Interviewer: The target is the protein with UniProt accession Q9K998.

Its sequence: MAKEPLIRVLLIEDDPMVQEVNRMFVEKLSGFTIVGTTATGEEGMVKTRELQPDLILLDIFMPKQDGLSFIKQIREQYIDVDIIAVTAANDTKTIKTLLRYGVMDYLVKPFTFERLKAALTQYEEMFRKMQKEAELSQDSLDEMIKQKQAQANMDDLPKGLHAHTLQQVIERLEELDEPKSAEEIGRDVGLARVTVRRYLNYLESVGQVEMDLTYGSIGRPIQTYKLKQG

The starting minibinder: TPELEDLIDKLEKNIDLLEEKLERAEKNPDDPEEVKRMLWLIFFLASLIRKLLEEAKSGDPEAVQRLKDLVERIRDLIKKIKELAKRKGDPEAIRKLQKIEKLLSEIQRELQKMEQS

Folding the sequences together gives this model.
């Protein structure tokens, strides 16, 4: 009976002493392993593709390269990797920018051992929860196959879904020539990603949309959606 | 324990490197980011020493003594960095020093409790 897999961490930090301190701490925690360290964002991009880490611990404040630029590149290339940011800035603008790019947490220097432990522990809880949901998705698919004969009925929409908005999502899906992510579809129809995901999940549950995992060169697969072919 | 001794060895090594970095910064103080990095490292290392003292206090007096010695070396580092920060007029560095000094005071109080028990 296998234990839960270790969370694979890439450290991106230009100061060798800070690298060693972070390594020392992460290796003290069960559930995590360091798979690599780099001193620059450029090397970080290469190592992310090569090692496919689960989590990047990224120092935003690097002398030669802005860590925000690294995050932007990761997101622009659709590399699905989780990021915990380390920053010297405690202003609202910087924090909002980091959150908009989907970092899992941020640590403002100076921080204690206890603060880093709390961030990693919280991340581990979320990571394990997402793994359990992926396992249940196979069982949920088996249940949906048994109920697949039921067609979507606009009168039976779940609470919080509206027929007009559902139709907008369906119409956008009909226009696609390739699968698209919830974020891309939401941008096209003027809906937040969370809102579009609720409609896409409903459409998948009633058998009108199929979700696929689109694999890039590195990083985690991206969930994409398209209308199911008869 | 062997794991605790290994961590203390690594702490000692990192403090050695900090002392070397500080000596160079005192001779050539042209990188304000280096002072901020040293302050962050000191804060993190002090917080780790506090954690290791909690682990060592129940049965490893040699480890407690080594950690005490590291606290004193950190205090000496802080005194030197404080002088450097005052010369440059860096109010952000001075605020970070206040946080570190508060943490060191808490560690000293905990060490005094250990001596009384």
């Amino acid at each position: 009976m296998a234990k839960e897999p270790l969370i694979r961490v890439l450290l991106i930090e230009d100061d060798p002493m800070v690298q060693e301190v972070n390594r020392m701490f992460v290796e003290k925690l069960s559930g995590f392993t360091i798979v690599g360290t780099t001193a620059t964002g450029e090397e970080g991009m290469v190592k992310t593709r090569e090692l496919q880490p689960d989590l990047i611990l990224l120092d935003i404040f690097m002398p030669k390269q802005d860590g925000l630029s690294f995050i932007k590149q990761i997101r622009e290339q659709y590399i699905d990797v989780d990021i915990i940011a380390v920053t010297a800035a405690n202003d609202t603008k910087t924090i909002k920018t980091l959150l908009r790019y989907g970092v899992m947490d941020y640590l403002v220097k100076p921080f204690t051992f206890e603060r880093l432990k709390a961030a990693l522990t919280q991340y581990e809880e979320m990571f394990r929860k997402m793994q359990k949901e992926a396992e249940l998705s196979q069982d949920s698919l088996d249940e949906m196959i048994k109920q697949k004969q039921a067609q979507a009925n606009m009168d039976d929409l779940p609470k919080g879904l509206h027929a007009h908005t559902l139709q907008q999502v369906i119409e956008r899906l009909e226009e696609l020539d390739e699968p698209k992510s919830a974020e891309e579809i939401g941008r096209d129809v003027g809906l937040a990603r969370v809102t579009v995901r609720r409609y896409l999940n409903y459409l998948e549950s009633v058998g009108q949309v199929e979700m696929d995992l689109t694999y890039g060169s590195i990083g985690r697969p991206i969930q994409t959606y398209k209308l199911k072919q008869g | 324990t062997p794991e605790l001794e290994d961590l203390i060895d690594k702490l000692e090594k990192n403090i050695d490197l900090l002392e070397e970095k500080l000596e160079r910064a005192e001779k050539n103080p042209d990188d304000p980011e280096e002072v901020k990095r040293m302050l962050w490292l000191i804060f993190f290392l002090a917080s780790l020493i506090r954690k290791l003292l909690e682990e060592a206090k129940s049965g490893d007096p040699e480890a407690v003594q080594r950690l005490k010695d590291l606290v004193e070396r950190i205090r000496d580092l802080i005194k030197k960095i404080k002088e450097l920060a005052k010369r440059k007029g860096d109010p952000e560095a001075i605020r970070k020093l206040q946080k570190i000094e508060k943490l060191l005071s808490e560690i000293q109080r905990e060490l005094q409790k250990m001596e009384q028990s």

Designer: All structures and binding changes here are computed predictions, not experimental observations.

Interviewer: What happens with E to M at position 33, in the binder's helix 2?

Designer: E33 has no steady contact with the target, yet the mutant ranks worse than the start. It cannot be placed confidently on the target, and the contacts don't explain why.

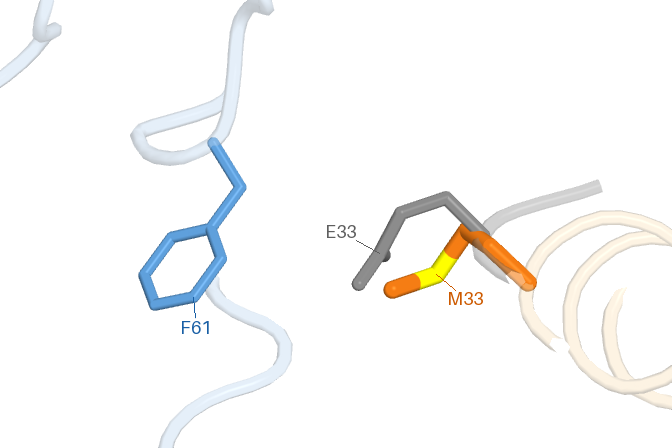
E to M at position 33 with target F61, showing the old side chain in gray, the new in orange and the target in blue. Here and below, any dashes link polar atoms that lie close in one sampled model; the description keeps to bonds found in a majority of the models.

Interviewer: And F to L at position 44, on the same helix?

Designer: F44 lies against a largely hydrophobic patch: target V21, F25, F111, T112, F113 and L116. Predicted affinity decreases, and no reliable binding arrangement emerges. Shorter, branched leucine may fit the patch poorly.

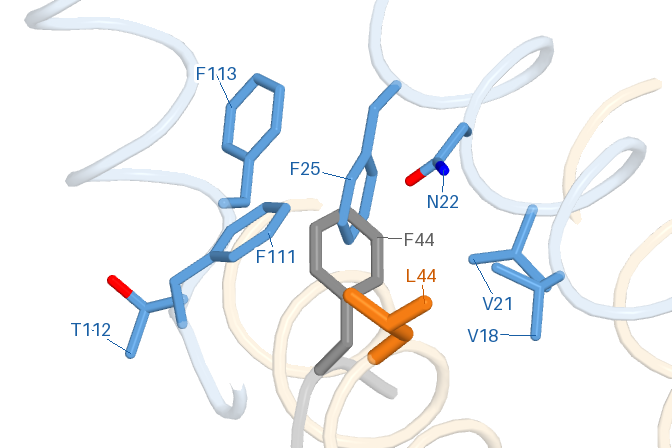
F to L at position 44, with target V21, F25, F111 and F113.

Interviewer: What about F to M at position 44?

Designer: Replacing the same ring this way increases predicted affinity greatly, making this the running best. M44 touches only target V21, F25 and F111, but binder K10 gains a salt bridge to target E27, and binder L45 reaches target V21. Flexible, unbranched methionine probably lets the helices settle more snugly.

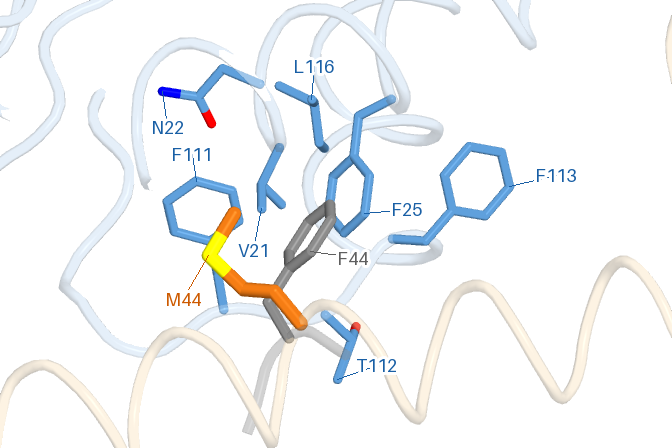
F to M at position 44, with target V21, F25 and F111.

Interviewer: And K to N at position 10, in helix 1?

Designer: K10 rests on target M24 besides pairing with E27. The mutant ranks far worse, and its placement is uncertain. Short, neutral asparagine presumably cannot replace the salt bridge.

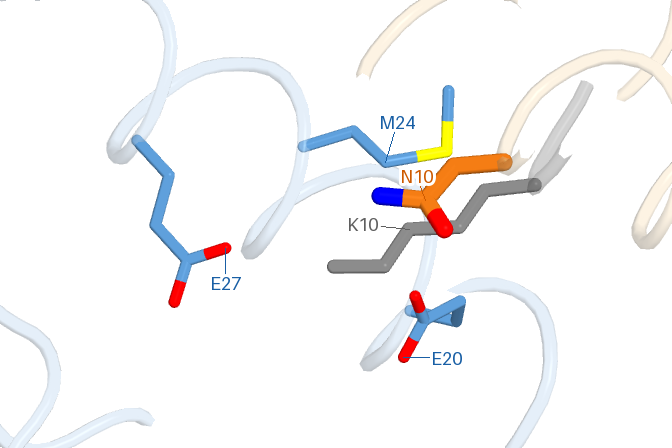
K to N at position 10, with target M24 and E27.

Interviewer: What does M to R at position 44 do?

Designer: M44 sits among target V21, F25 and F111. Predicted affinity decreases sharply, with no dependable model of the complex. Burying a charge in that patch is likely costly.

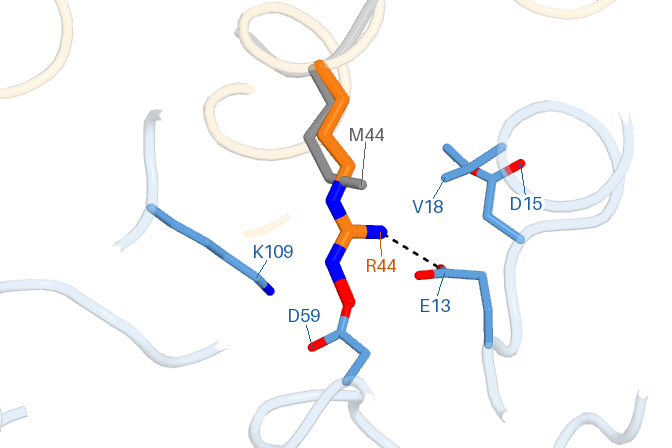
M to R at position 44, with the old binder overlaid on the new pose and target D15, V18 and K109 drawn.

Interviewer: And M to Q at position 44?

Designer: The same three contacts are at stake, and this mutant ranks far worse, again without a convincing placement. Glutamine is about methionine's size, so its polarity is the likely problem. M44 stays.

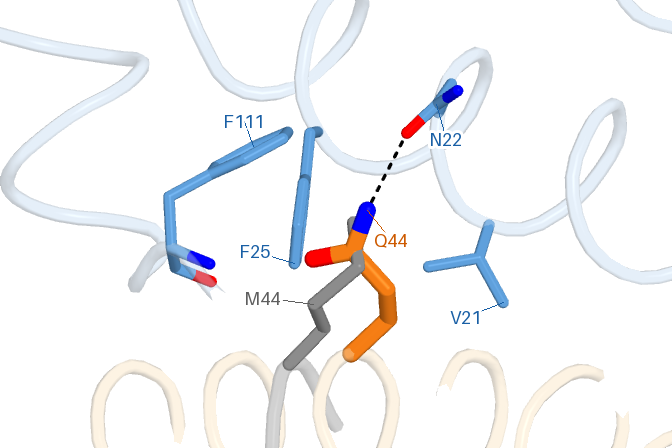
M to Q at position 44, with target V21, F25 and F111.

Interviewer: How about S to T at position 47, a turn along helix 2?

Designer: S47 touches target T112 and hydrogen-bonds to the backbone of target F113. There is a large decrease in predicted affinity. The new geometry is uncertain, but threonine's extra methyl may crowd this close approach.

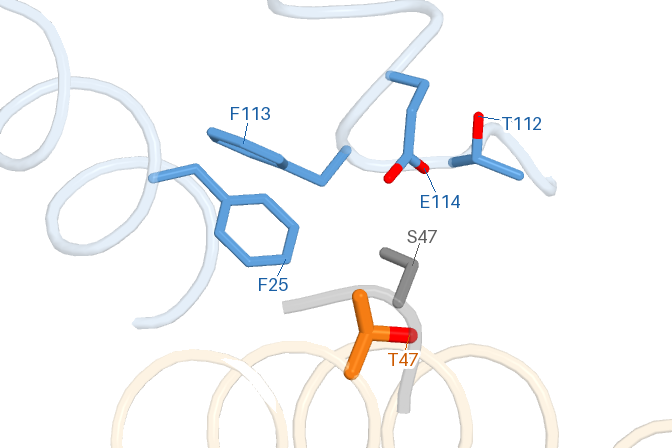
S to T at position 47, with target T112 and F113.

Interviewer: And K to F at position 51?

Designer: K51, also in helix 2, lies on target F113, near the positive charge of target K117. The mutant ranks better and becomes the running best. F51 contacts target K28, F113 and K117, probably replacing repulsion with nonpolar packing.

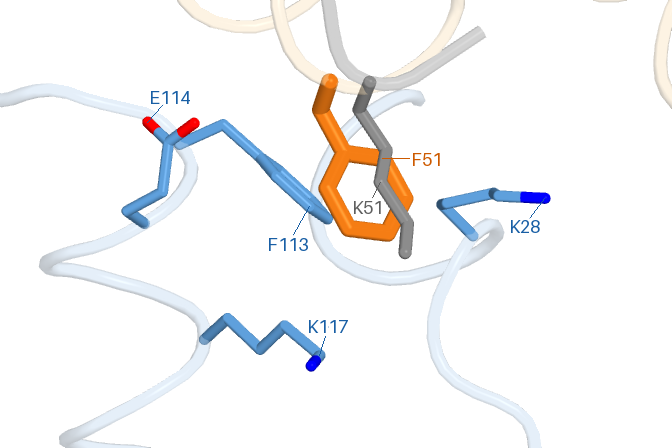
K to F at position 51, with target K28, F113 and K117.

Interviewer: What about two mutations together, F to Y at position 43 and F to Y at position 51?

Designer: Binder F43 covers the target loop at P110, F111 and T112, while F51 has the contacts just described. Predicted affinity increases slightly, and both are carried forward. Y43 keeps its partners, and Y51 keeps target K28 and F113 but loses K117. Hydroxyls may suit partly exposed sites, though neither mutation can be credited alone.

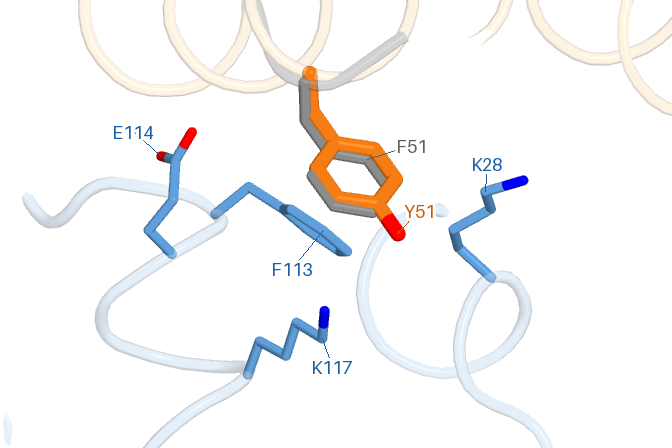
F to Y at position 51, with target K28, F113 and K117.

Interviewer: And K to Y at position 96, over in helix 4?

Designer: K96 only grazes target P110. This mutant ranks better and takes over as the running best. Y96 settles against P110, while binder W40 trades target A88 for V18, V86 and F111. Aromatic rings pack well on proline, which may explain the gain.

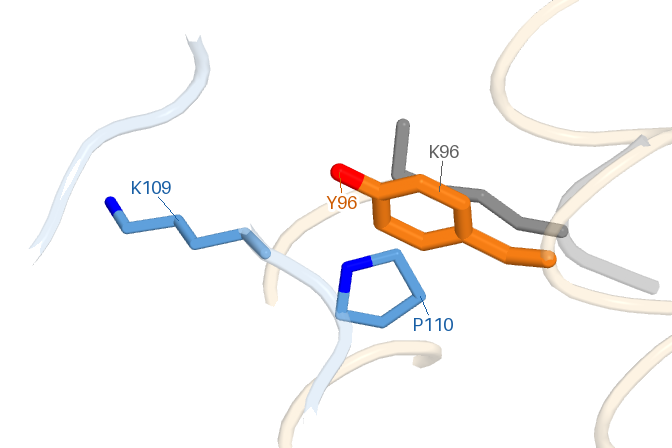
K to Y at position 96, with target K109 and P110.

Interviewer: Back in helix 2, what about L to T at position 41?

Designer: L41 meets M17, V18 and V21 on a target helix. Predicted affinity is essentially unchanged, so leucine stays. T41 reaches only M17, which binder L17 and K21 no longer touch, and binder W40 shifts from target V18 to A88. The lost contacts apparently matter little.

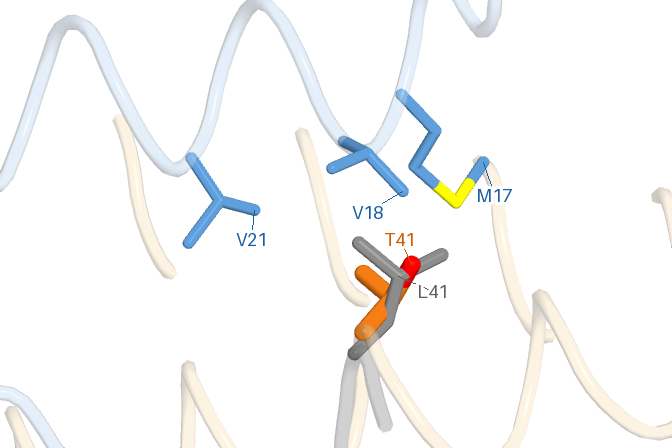
L to T at position 41, with target M17, V18 and V21.

Interviewer: And L to R at position 52?

Designer: This helix 2 leucine leans on target K28. The mutant ranks far worse. R52 still touches K28 but brings two positive charges together. That repulsion, with some packing lost elsewhere, probably outweighs a new hydrogen bond from binder Y51 to target K117.

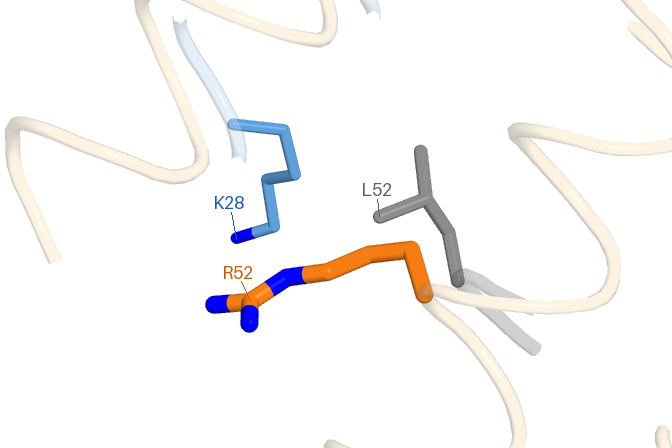
L to R at position 52, with target K28.

Interviewer: What comes of L to K at position 45?

Designer: L45, midway along helix 2, contacts target V21. Predicted affinity decreases steeply. Lysine keeps that contact and binder N14 gains target M24, but binder L17 and K21 lose target M17, and binder L41 loses target V21. A charge likely unsettles this hydrophobic seam.

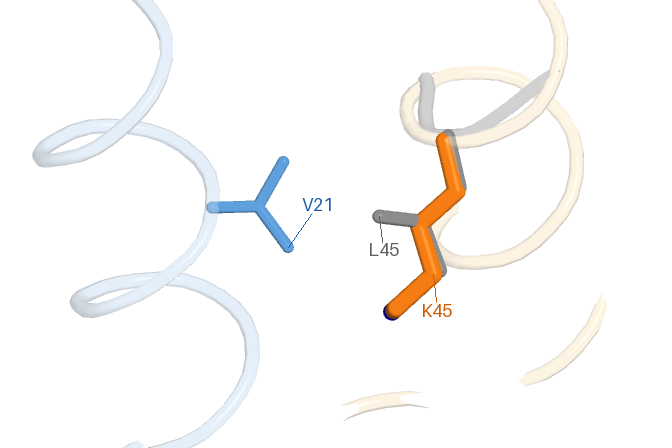
L to K at position 45, with target V21.

Interviewer: And L to V at position 41?

Designer: L41 spans target M17, V18 and V21. The mutant ranks slightly better and is the new running best. V41 retains M17 and V18, binder L17 leaves target M17, and binder W40 exchanges target V18 and V86 for A88. A smaller side chain seems sufficient, with nonpolar valine perhaps suiting this surface a little more than threonine.

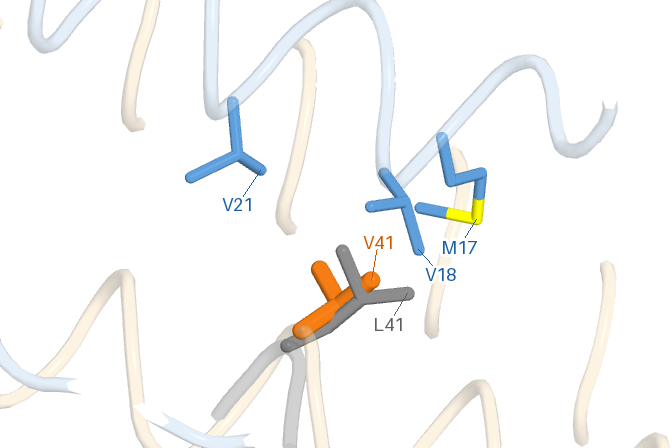
L to V at position 41, with target M17, V18 and V21.

Interviewer: Next door, what about W to M at position 40?

Designer: W40 lies against target loop residues A88, K109 and P110. The mutant ranks about the same, so tryptophan remains. M40 touches target V18, K109 and P110, while binder Y51 picks up target E114 and binder K99 picks up target P110. These contacts may offset losing the ring.

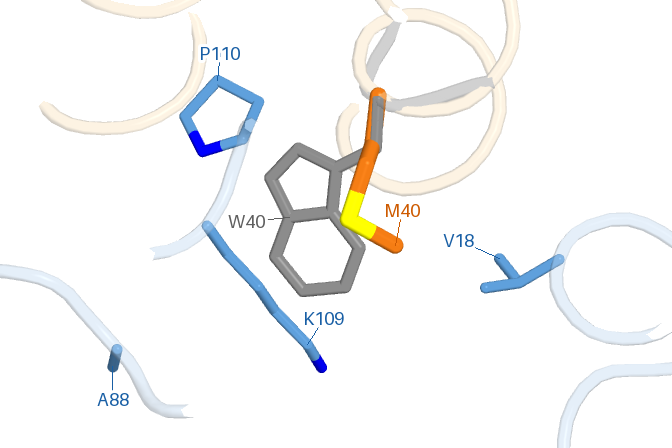
W to M at position 40, with target V18, A88, K109 and P110.

Interviewer: And L to Y at position 7, in helix 1?

Designer: L7 rests against target K28. Predicted affinity decreases. Y7 keeps K28 and adds packing and a backbone hydrogen bond with target M24. Other contacts shift both ways, and binder K10 loses its salt bridge to target E27, possibly the price of accommodating the ring.

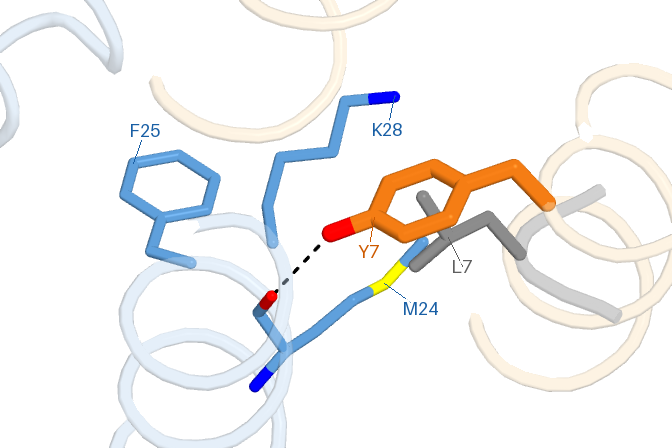
L to Y at position 7, with target M24 and K28.

Interviewer: Which design is best overall?

Designer: The one carrying V41, Y43, M44, Y51 and Y96. It ranks far better than the start, and its interface is predicted with confidence.

Its sequence: TPELEDLIDKLEKNIDLLEEKLERAEKNPDDPEEVKRMLWVIYMLASLIRYLLEEAKSGDPEAVQRLKDLVERIRDLIKKIKELAKRKGDPEAIRYLQKIEKLLSEIQRELQKMEQS

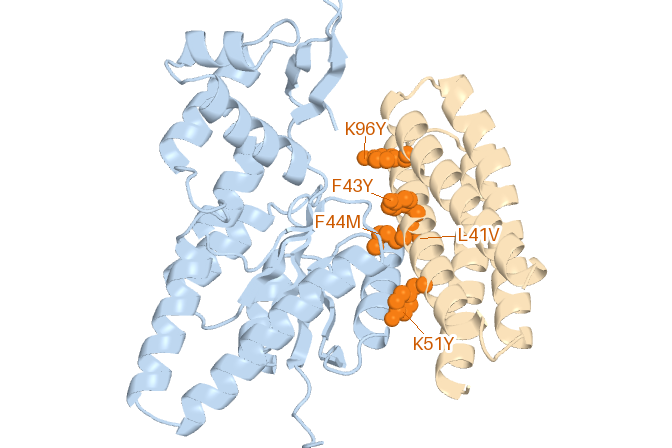
The final complex, with the target pale blue, the binder pale orange and side chains that differ from the start as orange spheres.

Interviewer: What does this target want from a binder?

Designer: The predictions favor a mostly hydrophobic face on helix 2: flexible methionine at 44 against target V21, F25 and F111, leucine at 45, and small serine at 47 bonding to the target backbone. Around these, they favor aromatic rings at 43 and 96 on target P110, and at 51 on target F113. On helix 1, they prefer lysine at 10 to pair with target E27. Binder positions 40 and 41 are more tolerant, with a slight edge for valine at 41.

They disfavor leucine or polar residues at 44, positive charge at 45, and positive charge at 51 or 52, beside the target's lysines. Extra bulk, as with tyrosine at 7 or threonine at 47, also lowers predicted affinity.